The target was cytochrome C from Alphaproteobacteria: MHAHGAGDQTVGIDPADVVIPPLEGAQAYGARVFAAKCVACHGELLTGVEGAGPPLLHDFYVPGHHSDGAIEAAVRRGAQAHHWPFGDMPAVKGLTGADIAAVIGYIRSVQQANGIR

The starting antibody Fv, numbered sequentially along each chain, was: VH: DVQLQESGPSLVKPSQTLSLTCSVTGDSITRDLWSWIRKFPGNRLEYMGYVNFFGETNYNPSLKSRISITRDTSKNQYYLDLNSVTTEDTATYYCANFPDFYWGQGTLVTVSA VL: DIVLTQSPATLSVTPGNSVSLSCRASQSISRYLHWYQQKSHESPRLLIKFASTLESGIPSRFSGSGSGTDFTLSINSVETEDFGMYFCQQDYDRQLTFGGGTKLEIK

Backbone model:
């Protein structure tokens, strides 16, 4: 993990270093949903967007810290800010349980490809 | 504040196509999942299908040969076409925004000669 | 597709008594189970979302529980305005389905 420049209270992988793995099936579909629903706050490369949302390529989001169930709950109901200065995450609309599972699978696949375990 | 309103004929003859419109205000139909549901005279609800934020559809298998759900994003409307209706298609038809759980008021469609 | 089986089909109750309504899924749907009330000539009204979360504006005498395949809607001290149809609905998979409903009627 390496930090952004001075004044940035979030820490994550430099976008230039991000690897997006080959994706198949549900993970490829999850990538499509992520691009449509999540990118505005979390970035195309899961490295966050300043002023909008935290990086998902970060040790805070490993399974041992944030389970798949915790991510699912955040998507369905939103989440209160407790690790980051971005304010609360709003609930994400229009997703079935299968869609959310696909998005989580995509996020975990990218995390694994970038050494976030 | 999201509002949904069904419109279309209240009476359709057997073998014809039932066509309904759902007009949506307060949200864009490009950002959510938009459904058709019907309630039969015996109070049974049947999920008919949806069009999602990609414009992709999913239909109840029992209706798949007869149903079409489409949308017009410029009018913020989505549509139900149910072909080859019979009297068993008599029901109150609802449009609904899922998963935010907003429902239209419903429109009774009677299929009768 | 995922079948939701509601029981009983009809439940007669004297106002003031408490009841529980059952919804059983044909496979695990996690907590993607929602409960609606529908009175005559009205659109369905959401009561409980995601198995146990009470919708805003719904009286606290309503509660939901369960996960996986077995779900329960409970009504403590039924009031006269509670009579009508109750449906469960799942959005776990893309083939959304409703249960067959439970009619709650005055005894």
């Amino acid at each position: 993990m390496h930090a952004h420049g001075a004044g940035d209270q979030t820490v994550g992988i430099d976008p230039a270093d991000v690897v997006i793995p080959p994706l198949e099936g549900a993970q490829a579909y999850g990538a499509r949903v992520f691009a449509a629903k999540c990118v505005a706050c979390h970035g195309e490369l899961l490295t966050g967007v300043e002023g909008a949302g935290p990086p998902l390529l970060h040790d805070f989001y490993v399974p041992g810290h944030h389970s798949d169930g915790a991510i699912e709950a955040a998507v369905r109901r939103g989440a209160q800010a407790h690790h980051w200065p971005f304010g609360d995450m709003p609930a994400v609309k229009g997703l079935t349980g299968a869609d959310i599972a696909a998005v989580i699978g995509y996020i975990r696949s990218v995390q694994q490809a970038n050494g976030i375990r | 504040d999201v509002q949904l309103q069904e419109s279309g004929p209240s009476l359709v003859k057997p073998s014809q196509t039932l066509s309904l419109t759902c007009s949506v205000t307060g949200d864009s139909i490009t950002r959510d999942l938009w459904s058709w549901i019907r309630k039969f005279p015996g109070n049974r609800l049947e999920y008919m299908g949806y069009v999602n934020f990609f414009g992709e559809t999913n239909y109840n298998p029992s209706l798949k040969s007869r149903i079409s759900i489409t949308r017009d994003t410029s009018k913020n409307q989505y549509y139900l076409d149910l072909n080859s209706v019979t009297t068993e298609d008599t029901a109150t038809y609802y449009c609904a925004n899922f998963p935010d759980f907003y429902w239209g008021q419903g429109t009774l469609v009677t299929v009768s000669a | 597709d995922i079948v939701l089986t509601q029981s009983p089909a009809t439940l007669s109750v004297t106002p003031g008594n408490s009841v529980s309504l059952s919804c059983r899924a044909s496979q695990s749907i996690s907590r993607y189970l929602h409960w609606y009330q529908q009175k005559s000539h009205e659109s369905p009204r959401l009561l409980i979302k995601f198995a146990s979360t009470l919708e805003s504006g719904i009286p606290s005498r309503f509660s939901g529980s369960g996960s996986g395949t077995d779900f329960t809607l409970s009504i403590n001290s039924v009031e006269t305005e509670d009579f009508g149809m109750y449906f469960c609905q799942q959005d776990y998979d893309r083939q959304l389905t409703f249960g067959g409903g439970t009619k709650l009627e005055i005894k």

All structures and effects described here came from computational predictions of the interface, and none was confirmed by experiment.

## Design 1: heavy-chain position 54

Heavy-chain F54D, in CDR-H2, gave lower predicted affinity than the starting Fv, which served as the first reference. The phenylalanine had rested against Y29, R32, V33 and A36 on a target helix. Aspartate replaced that packing with a salt bridge to target R32. Elsewhere, heavy-chain D32 lost its hydrogen bond to the target G94 backbone, and light-chain R31 came close to the similarly charged target R76. An ion pair was probably poor compensation for a ring covering a largely nonpolar patch.

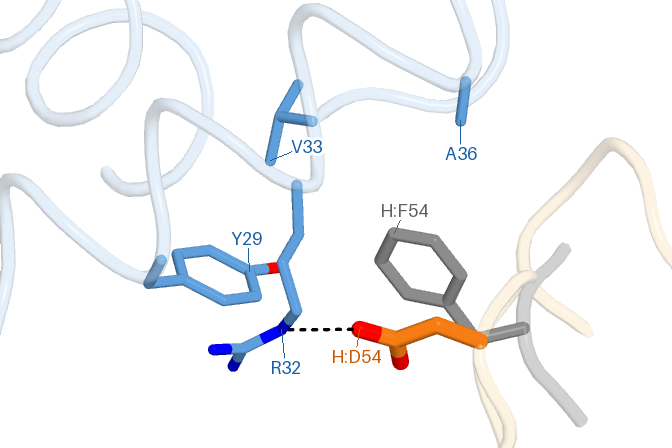
Heavy-chain F54D is shown with the old side chain in gray, the new one in orange, and target Y29, R32, V33 and A36 in blue. In every panel, a dashed line is a polar contact in that particular model; the discussion ignores those that don't recur across predictions.

## Design 2: CDR-H2 and CDR-L1

Heavy-chain F54E + E56Y with light-chain Y32L produced a large predicted loss. In the reference, heavy-chain F54 covered the helical patch and heavy-chain E56 paired with target R32. Light-chain Y32 hydrogen-bonded to target E72 and lay against E72, R76, G97 and I100. The variant could not be placed reliably on the target, so its contacts were unknown. Removing two well-packed aromatic rings was a plausible cause, though no individual mutation could be blamed.

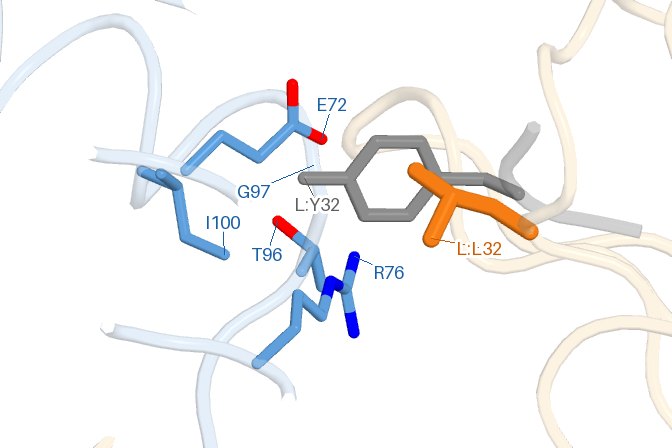
Light-chain Y32L is shown with target E72, R76, T96, G97 and I100.

## Design 3: light-chain position 32

With light-chain Y32R, predicted affinity was essentially unchanged, and the reference was kept. Arginine gave up the tyrosine's contacts with target E72, R76 and I100. Instead it hydrogen-bonded to the backbone of target L95 and lay along T96 and G97, while light-chain R31 again approached target R76. The long, flexible side chain seemed to recover about as much as it had surrendered.

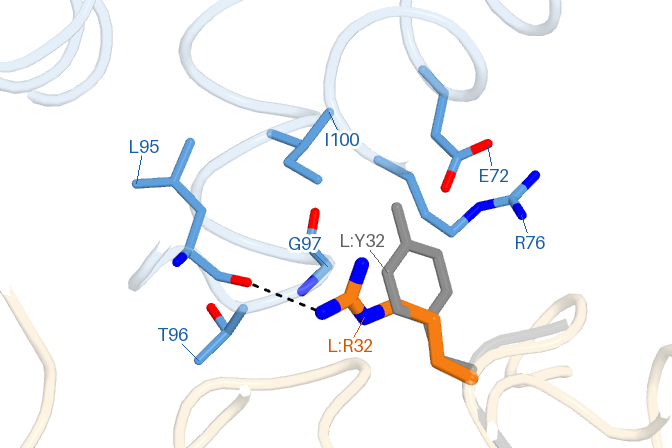
Light-chain Y32R appears beside target E72, R76, L95, T96, G97 and I100.

## Design 4: CDR-H2, CDR-H3 and CDR-L3

The modelled interface deteriorated with heavy-chain F53Y + P99M and light-chain D93G. Tyrosine kept the phenylalanine's contacts with target A36, K37 and L95, and methionine reached target L95 as well as the G94 that proline had touched. Light-chain D93 had only grazed target T96 and A98, and glycine grazed T96 alone. Heavy-chain F54 also lost contact with target Y29. These modest changes did not clearly explain the result. A hydroxyl in a nonpolar setting or a more flexible loop could have contributed.

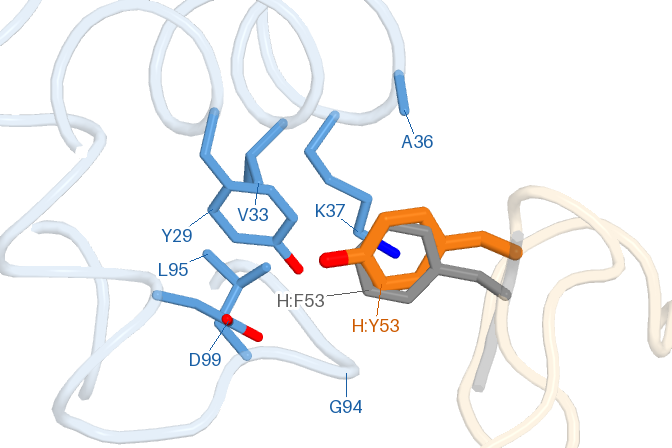
Heavy-chain F53Y is drawn among target Y29, V33, A36, K37, G94, L95 and D99.

## Design 5: light-chain position 96

Predicted affinity was far lower after light-chain L96W. This CDR-L3 leucine had made only marginal contact with target T96, and the tryptophan variant yielded no trustworthy arrangement of the complex. The large indole may not have fitted at a position that usually lies near the junction of the two variable domains, but there were no new contacts to check that against.

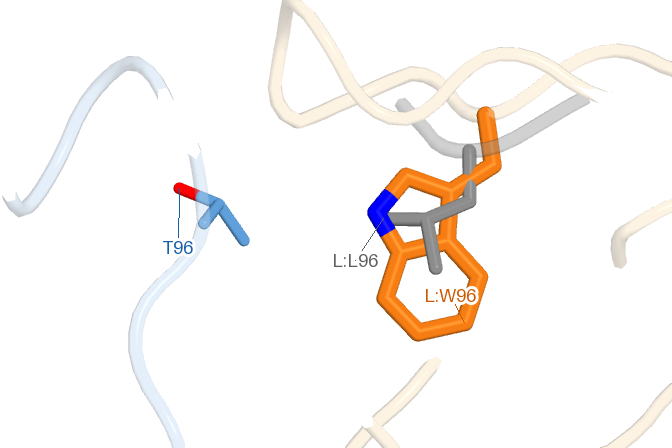
Light-chain L96W is shown next to target T96.

## Design 6: CDR-H1, CDR-H3 and CDR-L3

Combining heavy-chain D32Y + P99F with light-chain Y92F made the modelled interface deteriorate sharply. Heavy-chain D32 had hydrogen-bonded to the backbone of target G94, and heavy-chain P99 had sat against the same glycine. Light-chain Y92 had formed backbone-to-backbone hydrogen bonds with target G97 and A98, which phenylalanine could in principle retain. The variant's placement was too uncertain to read. Two new rings might have crowded the target loop around G94, but the three effects could not be separated.

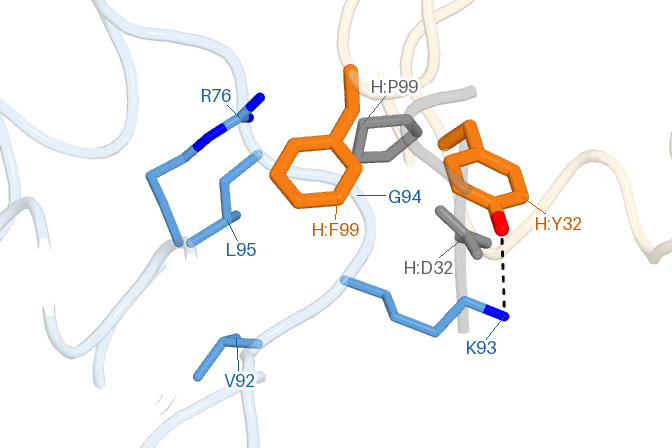
Heavy-chain D32Y + P99F is shown with target R76, V92, K93, G94 and L95.

## Design 7: heavy-chain position 32

Heavy-chain D32Y alone gave a predicted loss. The tyrosine leaned against target K93 in place of the aspartate's hydrogen bond to the G94 backbone, and light-chain R31 moved near target R76. A small polar residue probably suited this lysine-bearing loop better than a ring did. The loss was milder than in design 6, suggesting that one or both of the other mutations there had added to the damage.

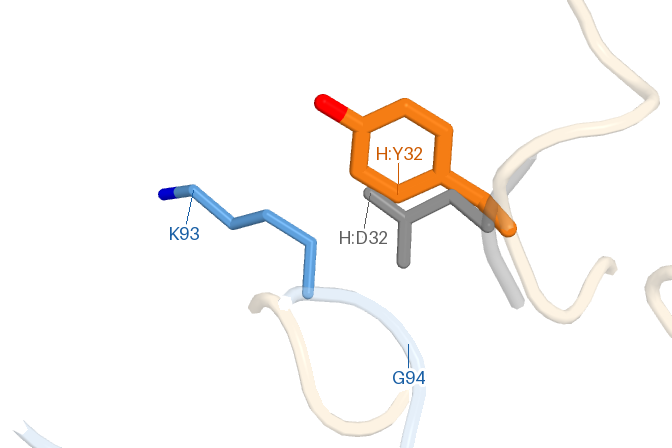
Heavy-chain D32Y appears with target K93 and G94.

## Design 8: heavy-chain positions 32 and 54

Heavy-chain D32W + F54L lowered predicted affinity. Like tyrosine, tryptophan traded the hydrogen bond to target G94 for contact with K93. Leucine still reached target Y29 and R32, but left V33 and A36 uncovered. Either mutation could have been responsible, although the contacts suggested that a smaller hydrophobic side chain could not span the helix as phenylalanine had.

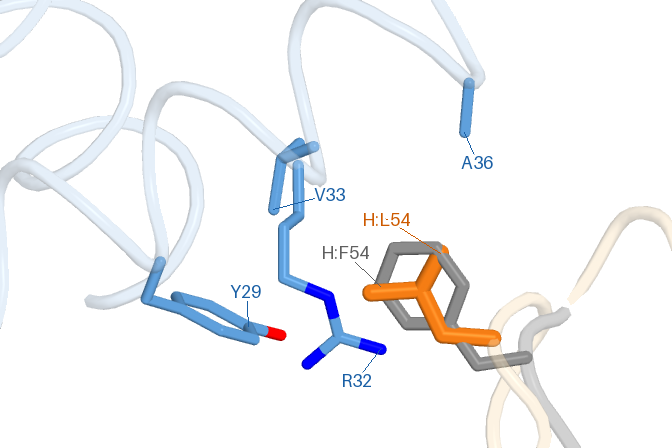
Heavy-chain F54L is drawn against target Y29, R32, V33 and A36.

## Design 9: heavy-chain position 33

Heavy-chain L33S, in CDR-H1, raised predicted affinity, and this design became the reference. Leucine had only brushed target G94 and T96, and serine did likewise while also coming within reach of D99.

The larger changes were nearby. Heavy-chain N52 gained a hydrogen bond to target Y29, and heavy-chain P99 settled against target L95 and T96. In exchange, the hydrogen bonds from heavy-chain R31 to target K37 and from heavy-chain D32 to target G94 disappeared, as did the contact of heavy-chain F54 with target Y29. The benefit was probably indirect, with the smaller side chain letting neighbouring loops seat differently.

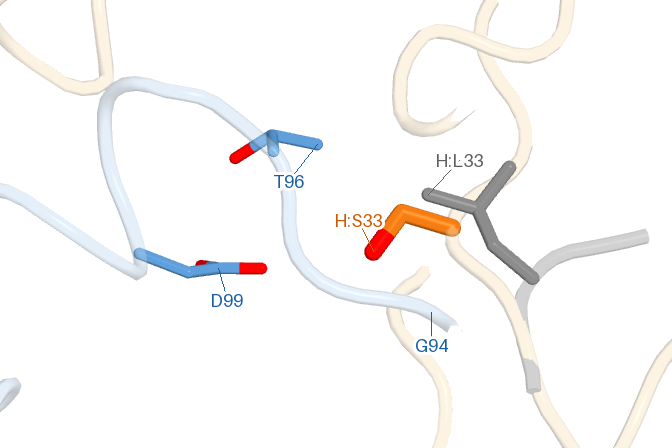
Heavy-chain L33S is shown with target G94, T96 and D99.

## Design 10: CDR-H2 and CDR-L3

A large predicted loss followed heavy-chain F54D with light-chain R94E. In the reference, light-chain R94 lay against target Y29 and near the positive target R32, while heavy-chain F54 covered target R32, V33 and A36. Acids might have been expected to complement that arginine, yet no dependable binding geometry emerged. F54D had already been unfavorable alone, and placing two more acids in the region of heavy-chain E56 may have added repulsion to the lost packing.

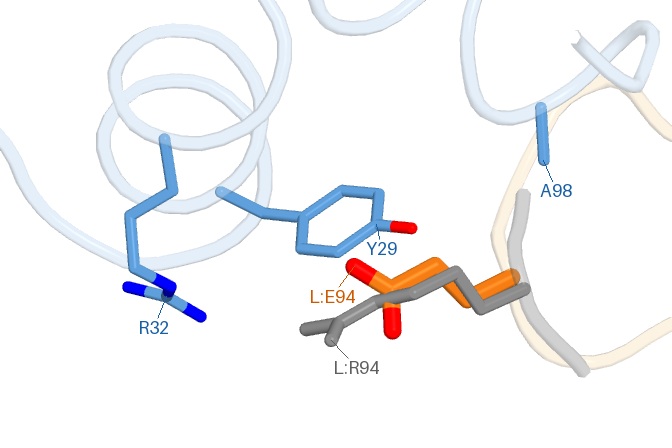
Light-chain R94E is overlaid on the reference pose, with target Y29, R32 and A98.

## Design 11: light-chain positions 91 and 94

With light-chain D91M + R94A, the modelled interface deteriorated. The aspartate had touched target G97 and hydrogen-bonded to its backbone, with a further main-chain bond to A98. Methionine lay against target T96 and made a main-chain bond to G97. Alanine lost the arginine's contact with target Y29 and scarcely reached T96.

The heavy chain also adjusted: its D27 and D32 engaged target K93, and its R31 regained the bond to target K37. However, heavy-chain N52 lost target Y29, and heavy-chain P99 lost target G94 and L95. Reduced contact around Y29 may have mattered, though neither mutation was tested alone.

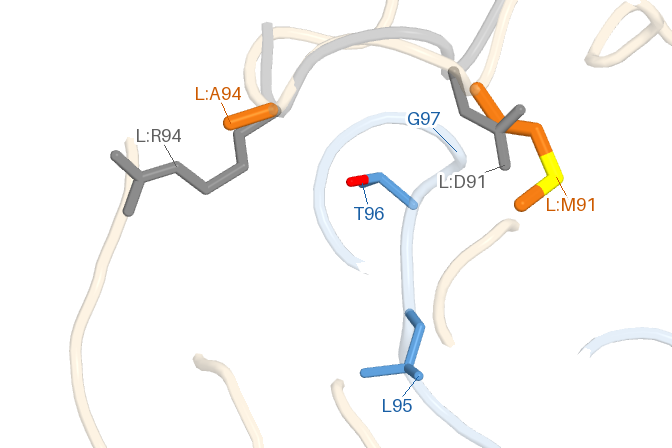
Light-chain D91M + R94A is shown with target L95, T96 and G97, with the old binder overlaid on the new pose.

## Design 12: heavy-chain 56 and light-chain 91

Heavy-chain E56F with light-chain D91S brought a predicted gain, and both joined heavy-chain L33S in the reference. Phenylalanine gave up the glutamate's packing and salt bridge with target R32 and only skimmed Y29. Serine made just a main-chain hydrogen bond to target G97.

The binder shifted as a whole. Heavy-chain D27 formed a salt bridge with target K93, heavy-chain D32 rested on that lysine, and heavy-chain R31 recovered its backbone bond to target K37. Heavy-chain P99 left target L95 and T96, and light-chain R31 lost a salt bridge to target E72. Because the same new contacts had appeared in design 11, they did not by themselves explain the gain.

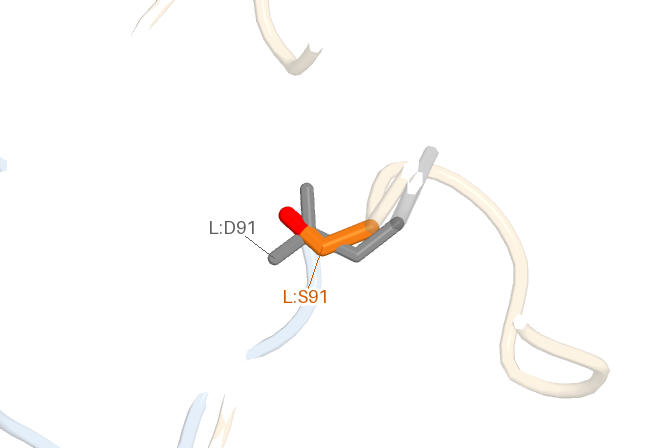
Light-chain D91S is shown with the old binder overlaid on the new pose and no target residue near enough to draw.

## Design 13: CDR-H3 and CDR-L3

The modelled interface improved with heavy-chain F98V + P99I and light-chain L96F, and all three were carried forward. In the previous reference, heavy-chain F98 had covered target G94, L95 and T96, while P99 had no consistent partner. These roles now switched, with valine withdrawing and isoleucine covering the same stretch. Light-chain F96 rested on target T96, which leucine had hardly reached, and heavy-chain D100 gained a hydrogen bond to the target G94 backbone.

Packing was lost between heavy-chain S33 and target G94, light-chain Y32 and target I100, and light-chain R94 and target Y29. A closer fit around the target loop plausibly outweighed this, though the credit belonged to the set. Light-chain position 96 accepted phenylalanine here, so the earlier tryptophan result may have reflected its greater size or its different neighbours.

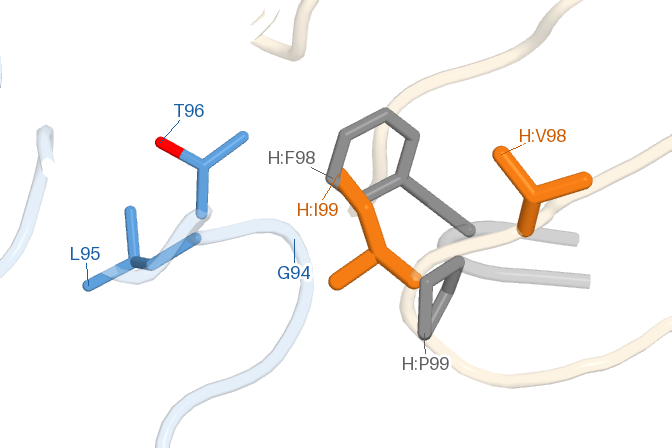
Heavy-chain F98V + P99I appears beside target G94, L95 and T96.

## Design 14: heavy-chain position 31

Heavy-chain R31E left predicted affinity about level and was not retained. Both arginine and glutamate hydrogen-bonded to target K37 through their own backbone. That contact did not require a particular side chain, which probably explained why reversing the charge mattered so little.

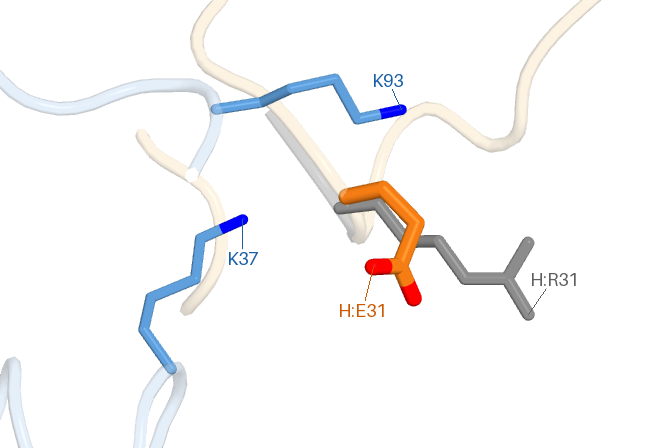
Heavy-chain R31E is drawn with target K37 and K93.

## Design 15: heavy-chain positions 56 and 99

Heavy-chain F56E + I99P, restoring two starting residues, resulted in a predicted loss. Glutamate recovered the salt bridge to target R32 at the expense of the ring's packing against Y29. Proline touched only target G94, where isoleucine had also covered L95 and T96. Heavy-chain N52 lost its hydrogen bond to target Y29, although heavy-chain F54 regained target A36 and light-chain Y32 regained target I100. Taken together, the hydrophobic pair appeared to suit these surfaces better.

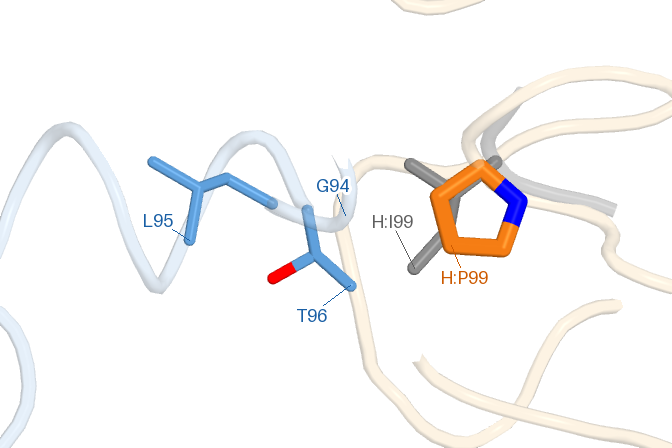
Heavy-chain I99P is shown with target G94, L95 and T96.

## The resulting Fv and the target's preferences

Design 13 was the best overall, with far higher predicted affinity than the start and a confidently modelled interface. It carried heavy-chain L33S + E56F + F98V + P99I and light-chain D91S + L96F.

Its sequence was: VH: DVQLQESGPSLVKPSQTLSLTCSVTGDSITRDSWSWIRKFPGNRLEYMGYVNFFGFTNYNPSLKSRISITRDTSKNQYYLDLNSVTTEDTATYYCANVIDFYWGQGTLVTVSA VL: DIVLTQSPATLSVTPGNSVSLSCRASQSISRYLHWYQQKSHESPRLLIKFASTLESGIPSRFSGSGSGTDFTLSINSVETEDFGMYFCQQSYDRQFTFGGGTKLEIK

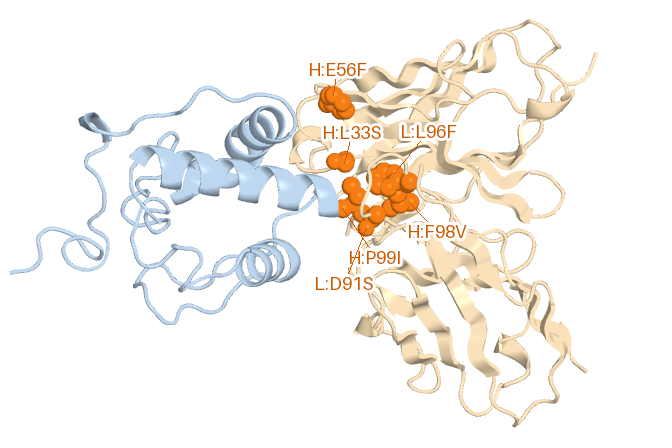
The whole final complex is shown with the target in pale blue, the binder in pale orange, and side chains that differ from the start as orange spheres.

The predictions favored aromatic coverage of the target helix from Y29 to K37, supplied by heavy-chain F53, F54 and F56, with heavy-chain N52 hydrogen-bonding to target Y29. Around the target loop from K93 to T96, they favored hydrophobic packing from heavy-chain I99 and light-chain F96, alongside small or acidic residues. Heavy-chain D32, S33 and D100 bonded to the target G94 backbone, and heavy-chain D27 paired with target K93. Of the retained mutations, only heavy-chain L33S was tested alone.

Near target G97 and A98, light-chain S91 and Y92 supplied main-chain hydrogen bonds. Light-chain Y32 and F50 covered the target helix bearing E72 and R76, although arginine did about as well as that tyrosine through different contacts.

The predictions argued against trading the heavy-chain F54 ring for an acid, placing a large aromatic at heavy-chain position 32, or putting tryptophan at light-chain position 96. Overall, they favored covering the target's nonpolar patches and pairing with its exposed backbone over adding acids opposite target R32.